Side-chain substitutions in a minibinder against a DUF302 protein

The target is a DUF302 domain-containing protein from unclassified Thermoplasmatales: MPDGLYYREFASPFEKVLEDVKSKLVDSGFTVFAVIDHRKAAASVGMDMFPATVIIFGNPAGGTNLMKESPTMAIDMPSRILVLGNGATKVFFNKMEYVKERHSPGEKSEIGSKFDLKVIGLLESLA

The starting binder has 90 residues: MSAWDKARRSLDDDFTEEDAEQAYLALLRLMERDPEAFRGLIRRFKAEADRHARERGEEPQLADMDVDELSTEEILDEIADFLARRAARN

Predicted complex (target, then binder):
């Protein structure tokens, strides 16, 4: 398992999990900035791909404060969730404190830590 | 010792990001299962934390959390703040 990833496996099919994650993020007050469908991108050039969709999301107030703490974090923001359908459906969340470690090694952030707790909590609350 | 018990008892360097995650999830599960038990637990924790801070001459860290006036979401937000501060200290 790569460092810095929250991980949860689901019994539900890929498309249901994807929609449940997107809906839960919006219902929890996050903004979904983009949805990157790697399978659709592969199909556009005639290639096969397992389902893999990245949801780019965040909350501007928290994100701005993190970038003020460590300006280069802007290259790695906003936050990302991966819904993966290679086998059982899996959801990965790229923890903000891990991203911050790249930019400010050894420095922890209350803002990033709280963001991670809130996201992990909402992902664990899914059925 | 549960991650929540660890959060309650210490400001020391042993409280990790994983401890904060487990504590938060345990409280979230309690709130979903038994909202009144959740509020009772948080009320008791706040009272003990405030008392403990006064005995040490410290500012109470949860002084602004009025368990009886706040919604469940607001309480969870305050607890997430508390846990994040504890984890970020080391």
């Amino acid at each position: 398992m790569p460092d810095g990833l929250y991980y949860r496996e689901f019994a539900s099919p890929f498309e249901k999990v994807l929609e449940d994650v997107k809906s839960k993020l919006v219902d929890s007050g996050f903004t979904v900035f983009a949805v990157i469908d790697h399978r659709k991108a592969a199909a556009s050039v005639g290639m096969d791909m397992f389902p893999a969709t990245v949801i780019i999301f965040g909350n501007p107030a928290g994100g701005t404060n993190l970038m003020k703490e460590s300006p280069t974090m802007a290259i790695d923001m906003p936050s990302r969730i991966l819904v993966l359908g290679n086998g059982a459906t899996k959801v990965f969340f790229n923890k903000m404190e891990y991203v911050k470690e790249r930019h400010s090694p050894g420095e922890k952030s209350e803002i990033g830590s709280k963001f991670d707790l809130k996201v992990i909590g909402l992902l664990e609350s899914l059925a | 010792m549960s991650a929540w018990d660890k959060a309650r008892r210490s400001l020391d360097d042993d409280f990790t990001e994983e401890d904060a995650e487990q504590a938060y999830l345990a409280l979230l599960r309690l709130m979903e299962r038994d909202p009144e038990a959740f509020r009772g637990l948080i009320r008791r924790f706040k009272a003990e934390a405030d008392r403990h801070a006064r005995e040490r001459g410290e500012e109470p860290q949860l002084a602004d959390m009025d368990v009886d006036e706040l919604s469940t979401e607001e309480i969870l937000d305050e607890i997430a703040d508390f846990l994040a501060r504890r984890a970020a200290r080391n």

The site is largely helical. Binder helix 2 lies against target L117, I120 and G121, flanked by the charged K95, E97 and E124. Binder helix 4 meets target E110, S113, K114 and K118. All structures and binding effects here are computed, and none has been tested experimentally.

Substitutions are always in the binder. Each mutant is made from, and compared with, the parent, meaning the best design so far, and only an improvement replaces it.

Problem: Would Y24T with A88W be worth keeping?

Solution: No, predicted binding declines sharply. Y24 had rested on target L117 and G121, and A88 on target E110. The mutant cannot be placed reliably, so lost aromatic packing and crowding are only possible explanations.

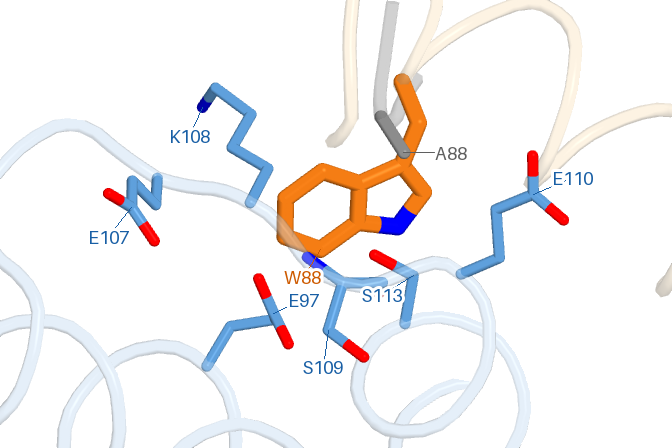
A88W overlaid on the parent's pose, with the old side chain gray, the new one orange, and target residues including S109 and E110 blue. Throughout, dashed lines are the polar contacts of just the one model drawn; only those that persist from model to model count as bonds in the text.

Problem: Is R9A with L28R a gain, a loss or neutral?

Solution: A predicted loss. Position 9 stays off the interface. Arginine keeps leucine's contact with target G121 and adds a backbone hydrogen bond, but nearby target K24 may repel it.

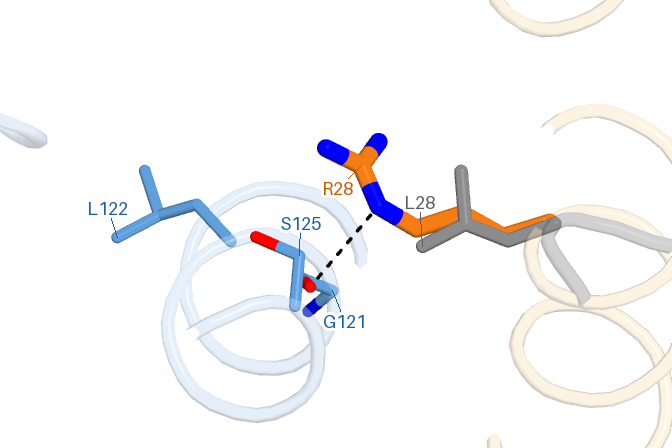
L28R beside target G121, L122 and S125.

Problem: Does E17H with L28Q make a better binder?

Solution: Yes, it is predicted to be better, and both substitutions enter the parent. Histidine replaces a like-charge pairing with target E97 by a hydrogen bond. Glutamine bonds to the target G121 backbone without arginine's charge. Either could account for the gain, which comes despite binder R29 losing its salt bridge to target E124.

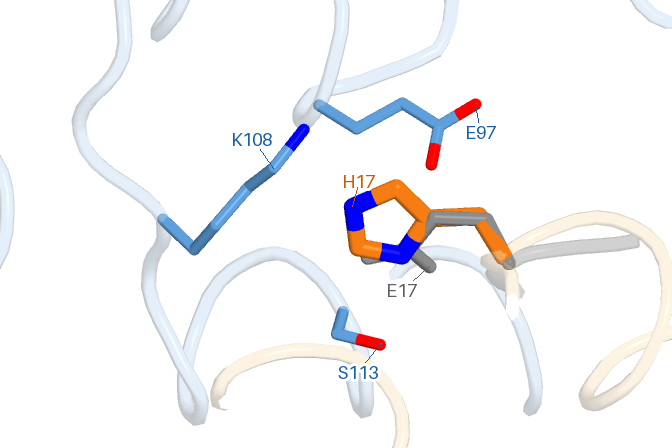
E17H beside target E97, K108 and S113.

Problem: How do H17F and A20M affect binding strength?

Solution: Modeled strength decreases greatly. Phenylalanine touches target E97 and K108 but cannot hydrogen-bond. Methionine extends position 20's contact from target L117 to S113. Binder Y24, D77 and A88 each lose a contact, suggesting that extra bulk unseats the helices.

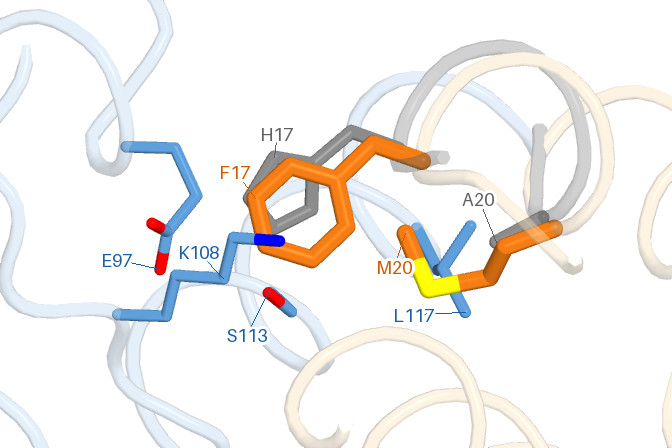
H17F and A20M with target E97, K108, S113 and L117.

Problem: What would you expect E32R, D77A and A87V to do to binding?

Solution: They are expected to weaken it. Positions 32 and 87 remain marginal, and binder H17 shifts its hydrogen bond to target D116. The likeliest cost is losing D77's salt bridges to target K114 and K118.

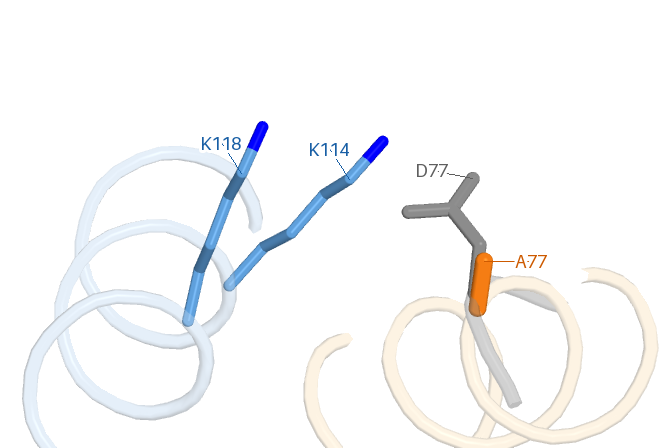
D77A beside target K114 and K118.

Problem: Is the Y24F, A84V, R85L mutant a stronger binder?

Solution: No, it is predicted to be much weaker. F24 keeps target L117 but loses G121, while L85 still meets target E110. V84 adds contacts with target E110 and L117 as binder A88 and A20 lose theirs, so it may act as a wedge.

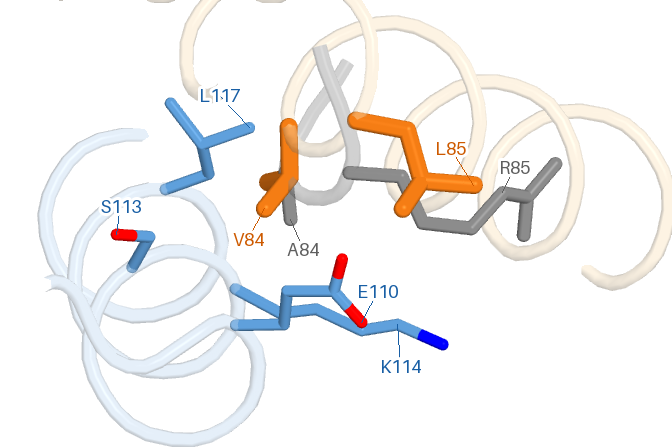
A84V and R85L with target E110, S113, K114 and L117.

Problem: Would A20R, L25M and D81E be worth adopting?

Solution: No, computed binding declines steeply, with no dependable bound arrangement. In the parent, A20 meets target L117, L25 meets target I120 and E124, and D81 pairs with target K114. Arginine may be too large for alanine's place.

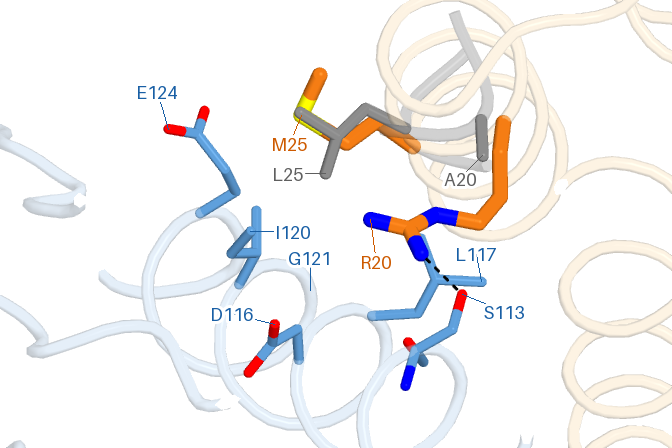
A20R and L25M near target L117, I120 and E124.

Problem: Do H17F, A20H and D81W amount to a gain, a loss or neither?

Solution: A large predicted loss. H20 still touches target L117, but F17 gives up the hydrogen bond to target E97, and W81 the salt bridge to target K114. Binder Y24 and D77 lose contacts, again suggesting crowding.

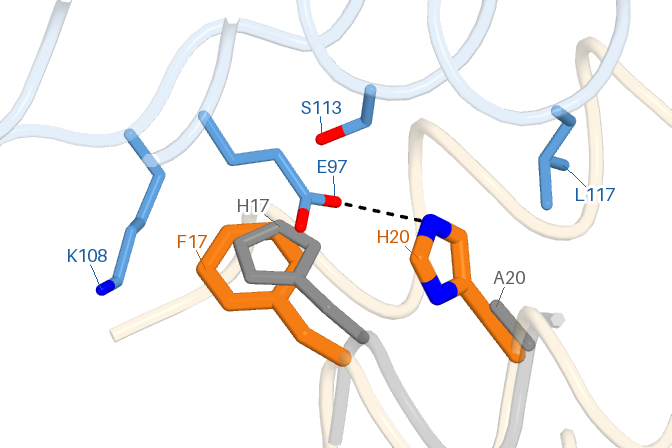
H17F and A20H with target E97, K108, S113 and L117.

Problem: Is the H17G, A47E version better than the parent?

Solution: No, they are predicted to be on par. Position 47 makes no stable target contact, and glycine abandons target E97. Histidine's hydrogen bond therefore looks dispensable, which points suspicion at position 20 in the H17F mutants.

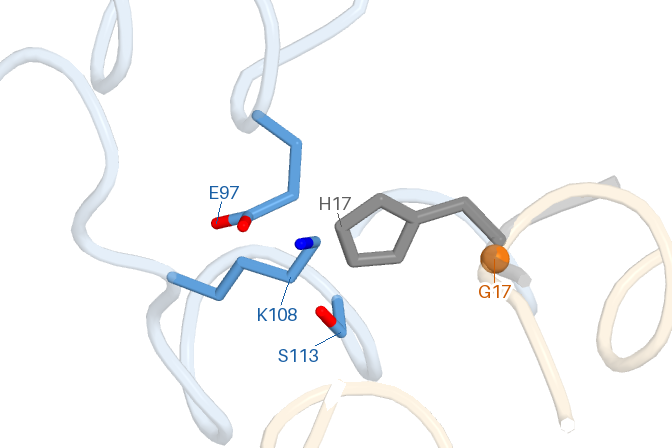
H17G beside target E97, K108 and S113.

Problem: What is the impact of E21A with A80K?

Solution: Predicted binding decreases greatly, and the binder's placement becomes uncertain. E21 had paired with target K95 and lain against L117 and I120. A80 had touched target K114, where a lysine could bring both crowding and repulsion.

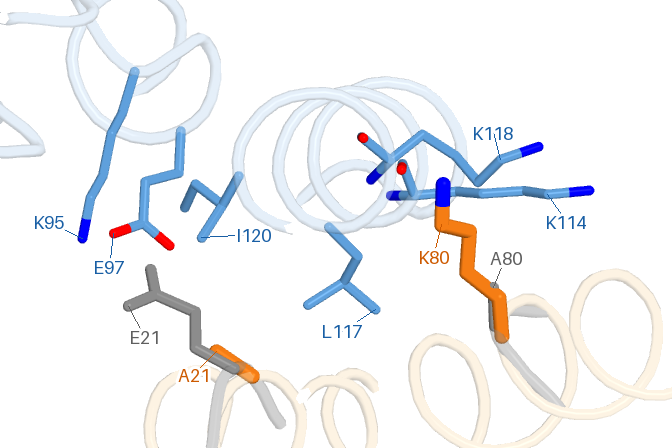
A80K and E21A overlaid on the parent's pose, near target K95, K114, L117 and I120.

Problem: What should E21Q, A84N and A87T do to binding?

Solution: The prediction is a marked weakening. Q21 and N84 bond to the target backbone at L117 and E110, respectively, while position 87 loses its glancing contact. The new bonds apparently cannot offset the lost salt bridge to target K95 and the lost packing of binder H17 and A20.

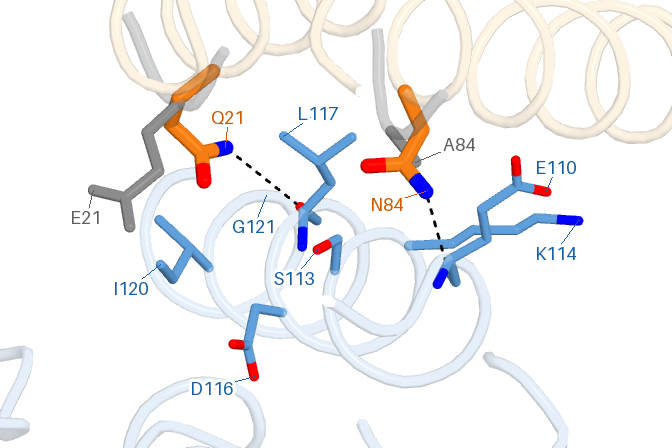
E21Q and A84N near target E110, S113, L117 and I120.

Problem: Does Y24W with A84T bind more strongly?

Solution: No, modeled binding is far weaker, and no reliable complex emerges. Both substitutions add bulk where the parent already meets the target, Y24 at target L117 and G121, and A84 at target S113 and K114. Either might spoil the fit.

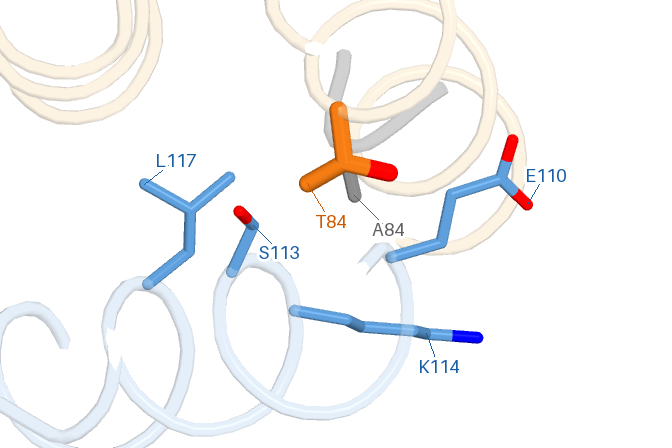
A84T beside target E110, S113, K114 and L117.

Problem: Would E21T with D66N be worth keeping?

Solution: Not especially; predicted binding barely changes. Loop position 66 stays off the interface, and T21 retains only target I120. Losing the salt bridge to target K95 may be balanced by relieving repulsion from target E97.

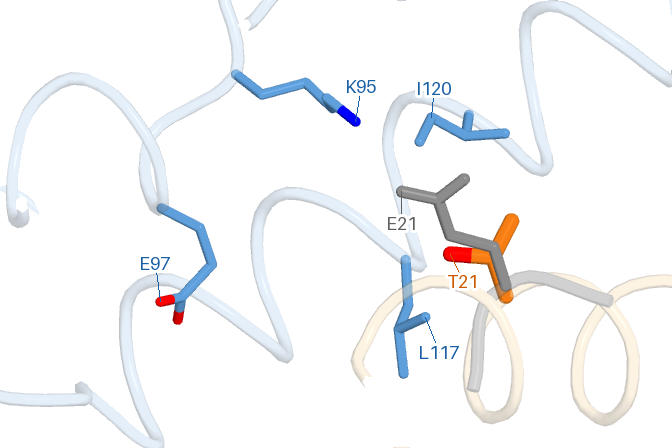
E21T beside target K95, E97, L117 and I120.

Problem: Is the A20F, E21S, A87M mutant a gain, a loss or neutral?

Solution: A large computed loss, without a trustworthy pose. A87 had only grazed the target, and position 21 can do without its charge, so the main suspect is phenylalanine's bulk against target L117.

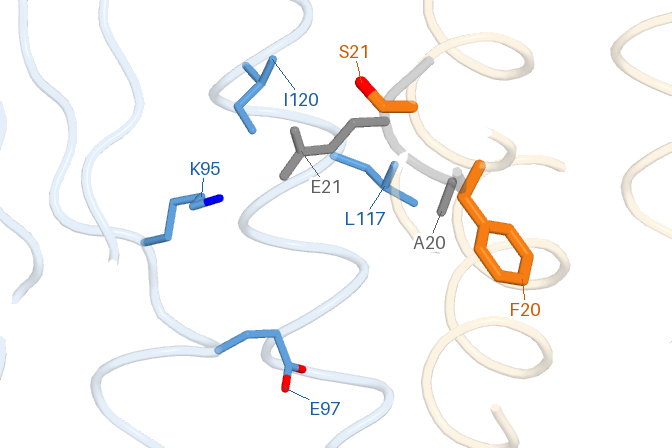
E21S and A20F with target K95, E97, L117 and I120.

Problem: Does E21D with A84G make a better binder?

Solution: No, a much poorer one is predicted, and its contacts cannot be assigned. Aspartate keeps the charge near target E97 with less reach toward L117 and I120. Glycine removes the methyl against target S113 and K114 and may loosen helix 4.

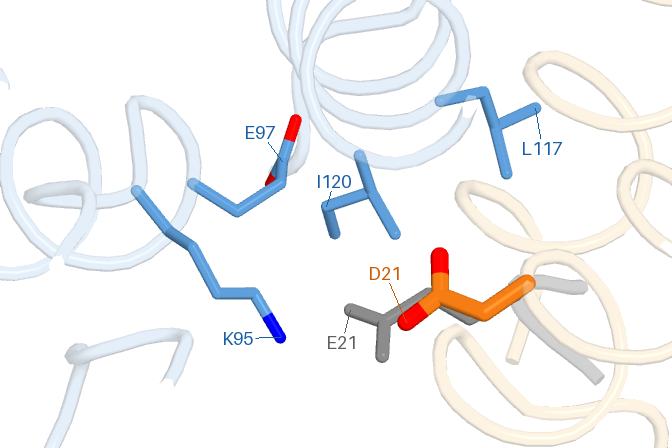
E21D beside target K95, E97, L117 and I120.

Problem: How do Q28S and Q61P affect binding strength?

Solution: Predicted strength decreases, although binder R29 regains its salt bridge. Loop position 61 makes no lasting contact. Serine seems too short to keep glutamine's packing and backbone hydrogen bond at target G121.

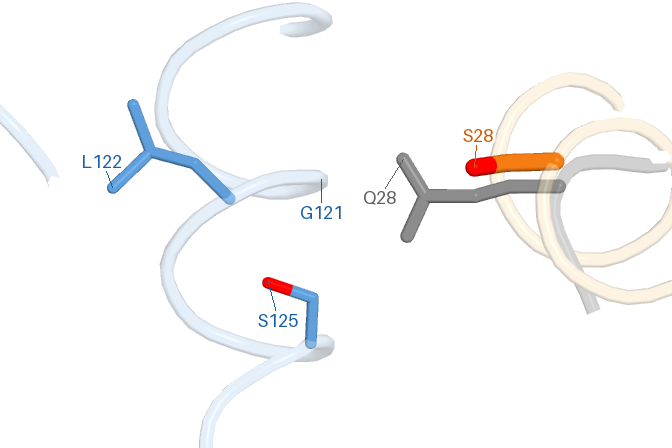
Q28S beside target G121, L122 and S125.

Problem: What would you expect from L25I, A80L and N90W?

Solution: Weaker binding is predicted. I25 keeps leucine's contacts, and W90 loses a faint touch on target K108. L80 spreads from target K114 onto L117 and K118, but binder D77 loses both salt bridges, probably a poor trade.

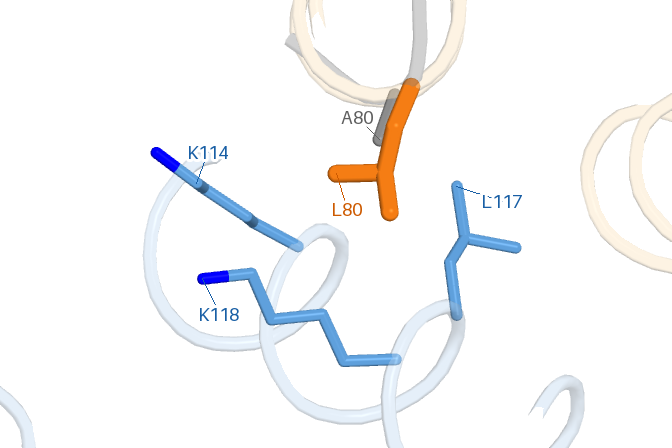
A80L beside target K114, L117 and K118.

Problem: Is the E32D, D81S, N90Y mutant stronger than the parent?

Solution: No, it is computed to be about equivalent. Positions 32 and 90 are peripheral. S81 replaces a salt bridge to target K114 with a hydrogen bond, and a new salt bridge from binder R85 to target E110 may compensate.

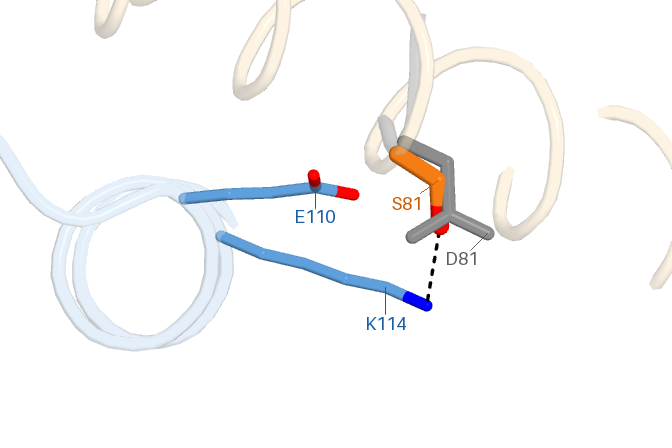
D81S beside target E110 and K114.

Problem: Would E21I, D81S and A88S be worth adopting?

Solution: Yes, predicted binding improves greatly, and all three are kept. Isoleucine gives up the salt bridge to target K95, but offers target L117 and I120 a hydrophobic partner with no charge near E97. S81 hydrogen-bonds to target K114, S88 adds bonds to the backbone of target S109 and E110, and binder H17 moves its bond to target D116. D81S appeared in a neutral mutant, so the other two are likelier contributors, though neither is isolated.

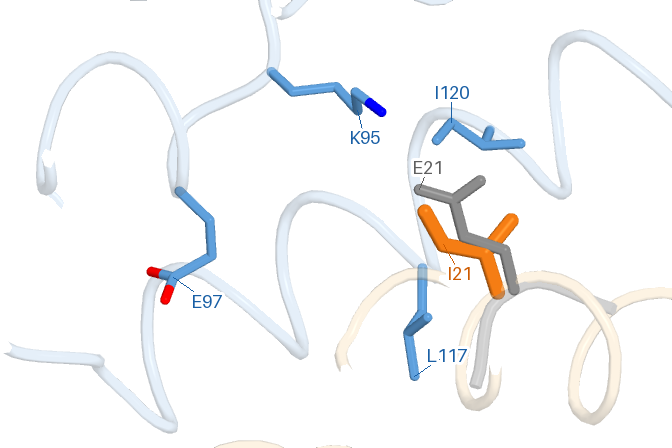
E21I beside target K95, E97, L117 and I120.

The best design overall carries E17H, E21I, L28Q, D81S and A88S, has a confidently modeled interface, and is predicted to bind far better than the start: MSAWDKARRSLDDDFTHEDAIQAYLALQRLMERDPEAFRGLIRRFKAEADRHARERGEEPQLADMDVDELSTEEILDEIASFLARRASRN

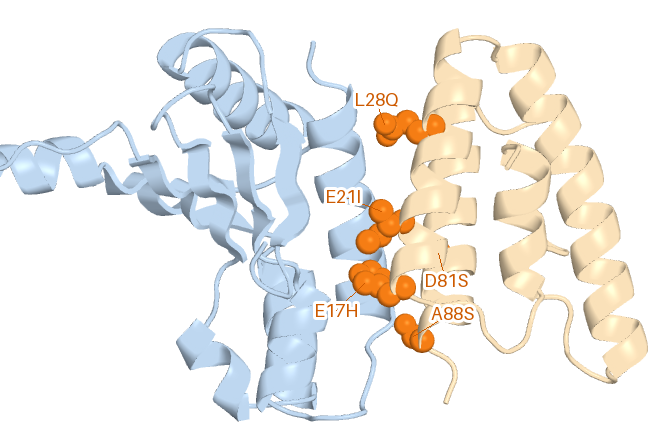
The final complex, with the target pale blue, the binder pale orange, and side chains changed from the start as orange spheres.

On binder helix 2, the predictions favor A20, I21, Y24 and L25 as a largely hydrophobic face over target L117, I120 and G121. They also favor a long, neutral hydrogen-bond donor at 28 and perhaps no negative charge at 17. On helix 4, they favor aspartate at 77 for target K114 and K118, alanines at 80 and 84, and small hydroxyl side chains at 81 and 88.

The changes to avoid are enlarging binder positions 20 or 80, replacing Y24 or A84, removing D77's charge, and putting arginine or serine at 28. Every mutant combines substitutions, so these preferences are inferences. Together they suggest that this target favors a close fit of small and hydrophobic side chains, bordered by well-placed polar groups.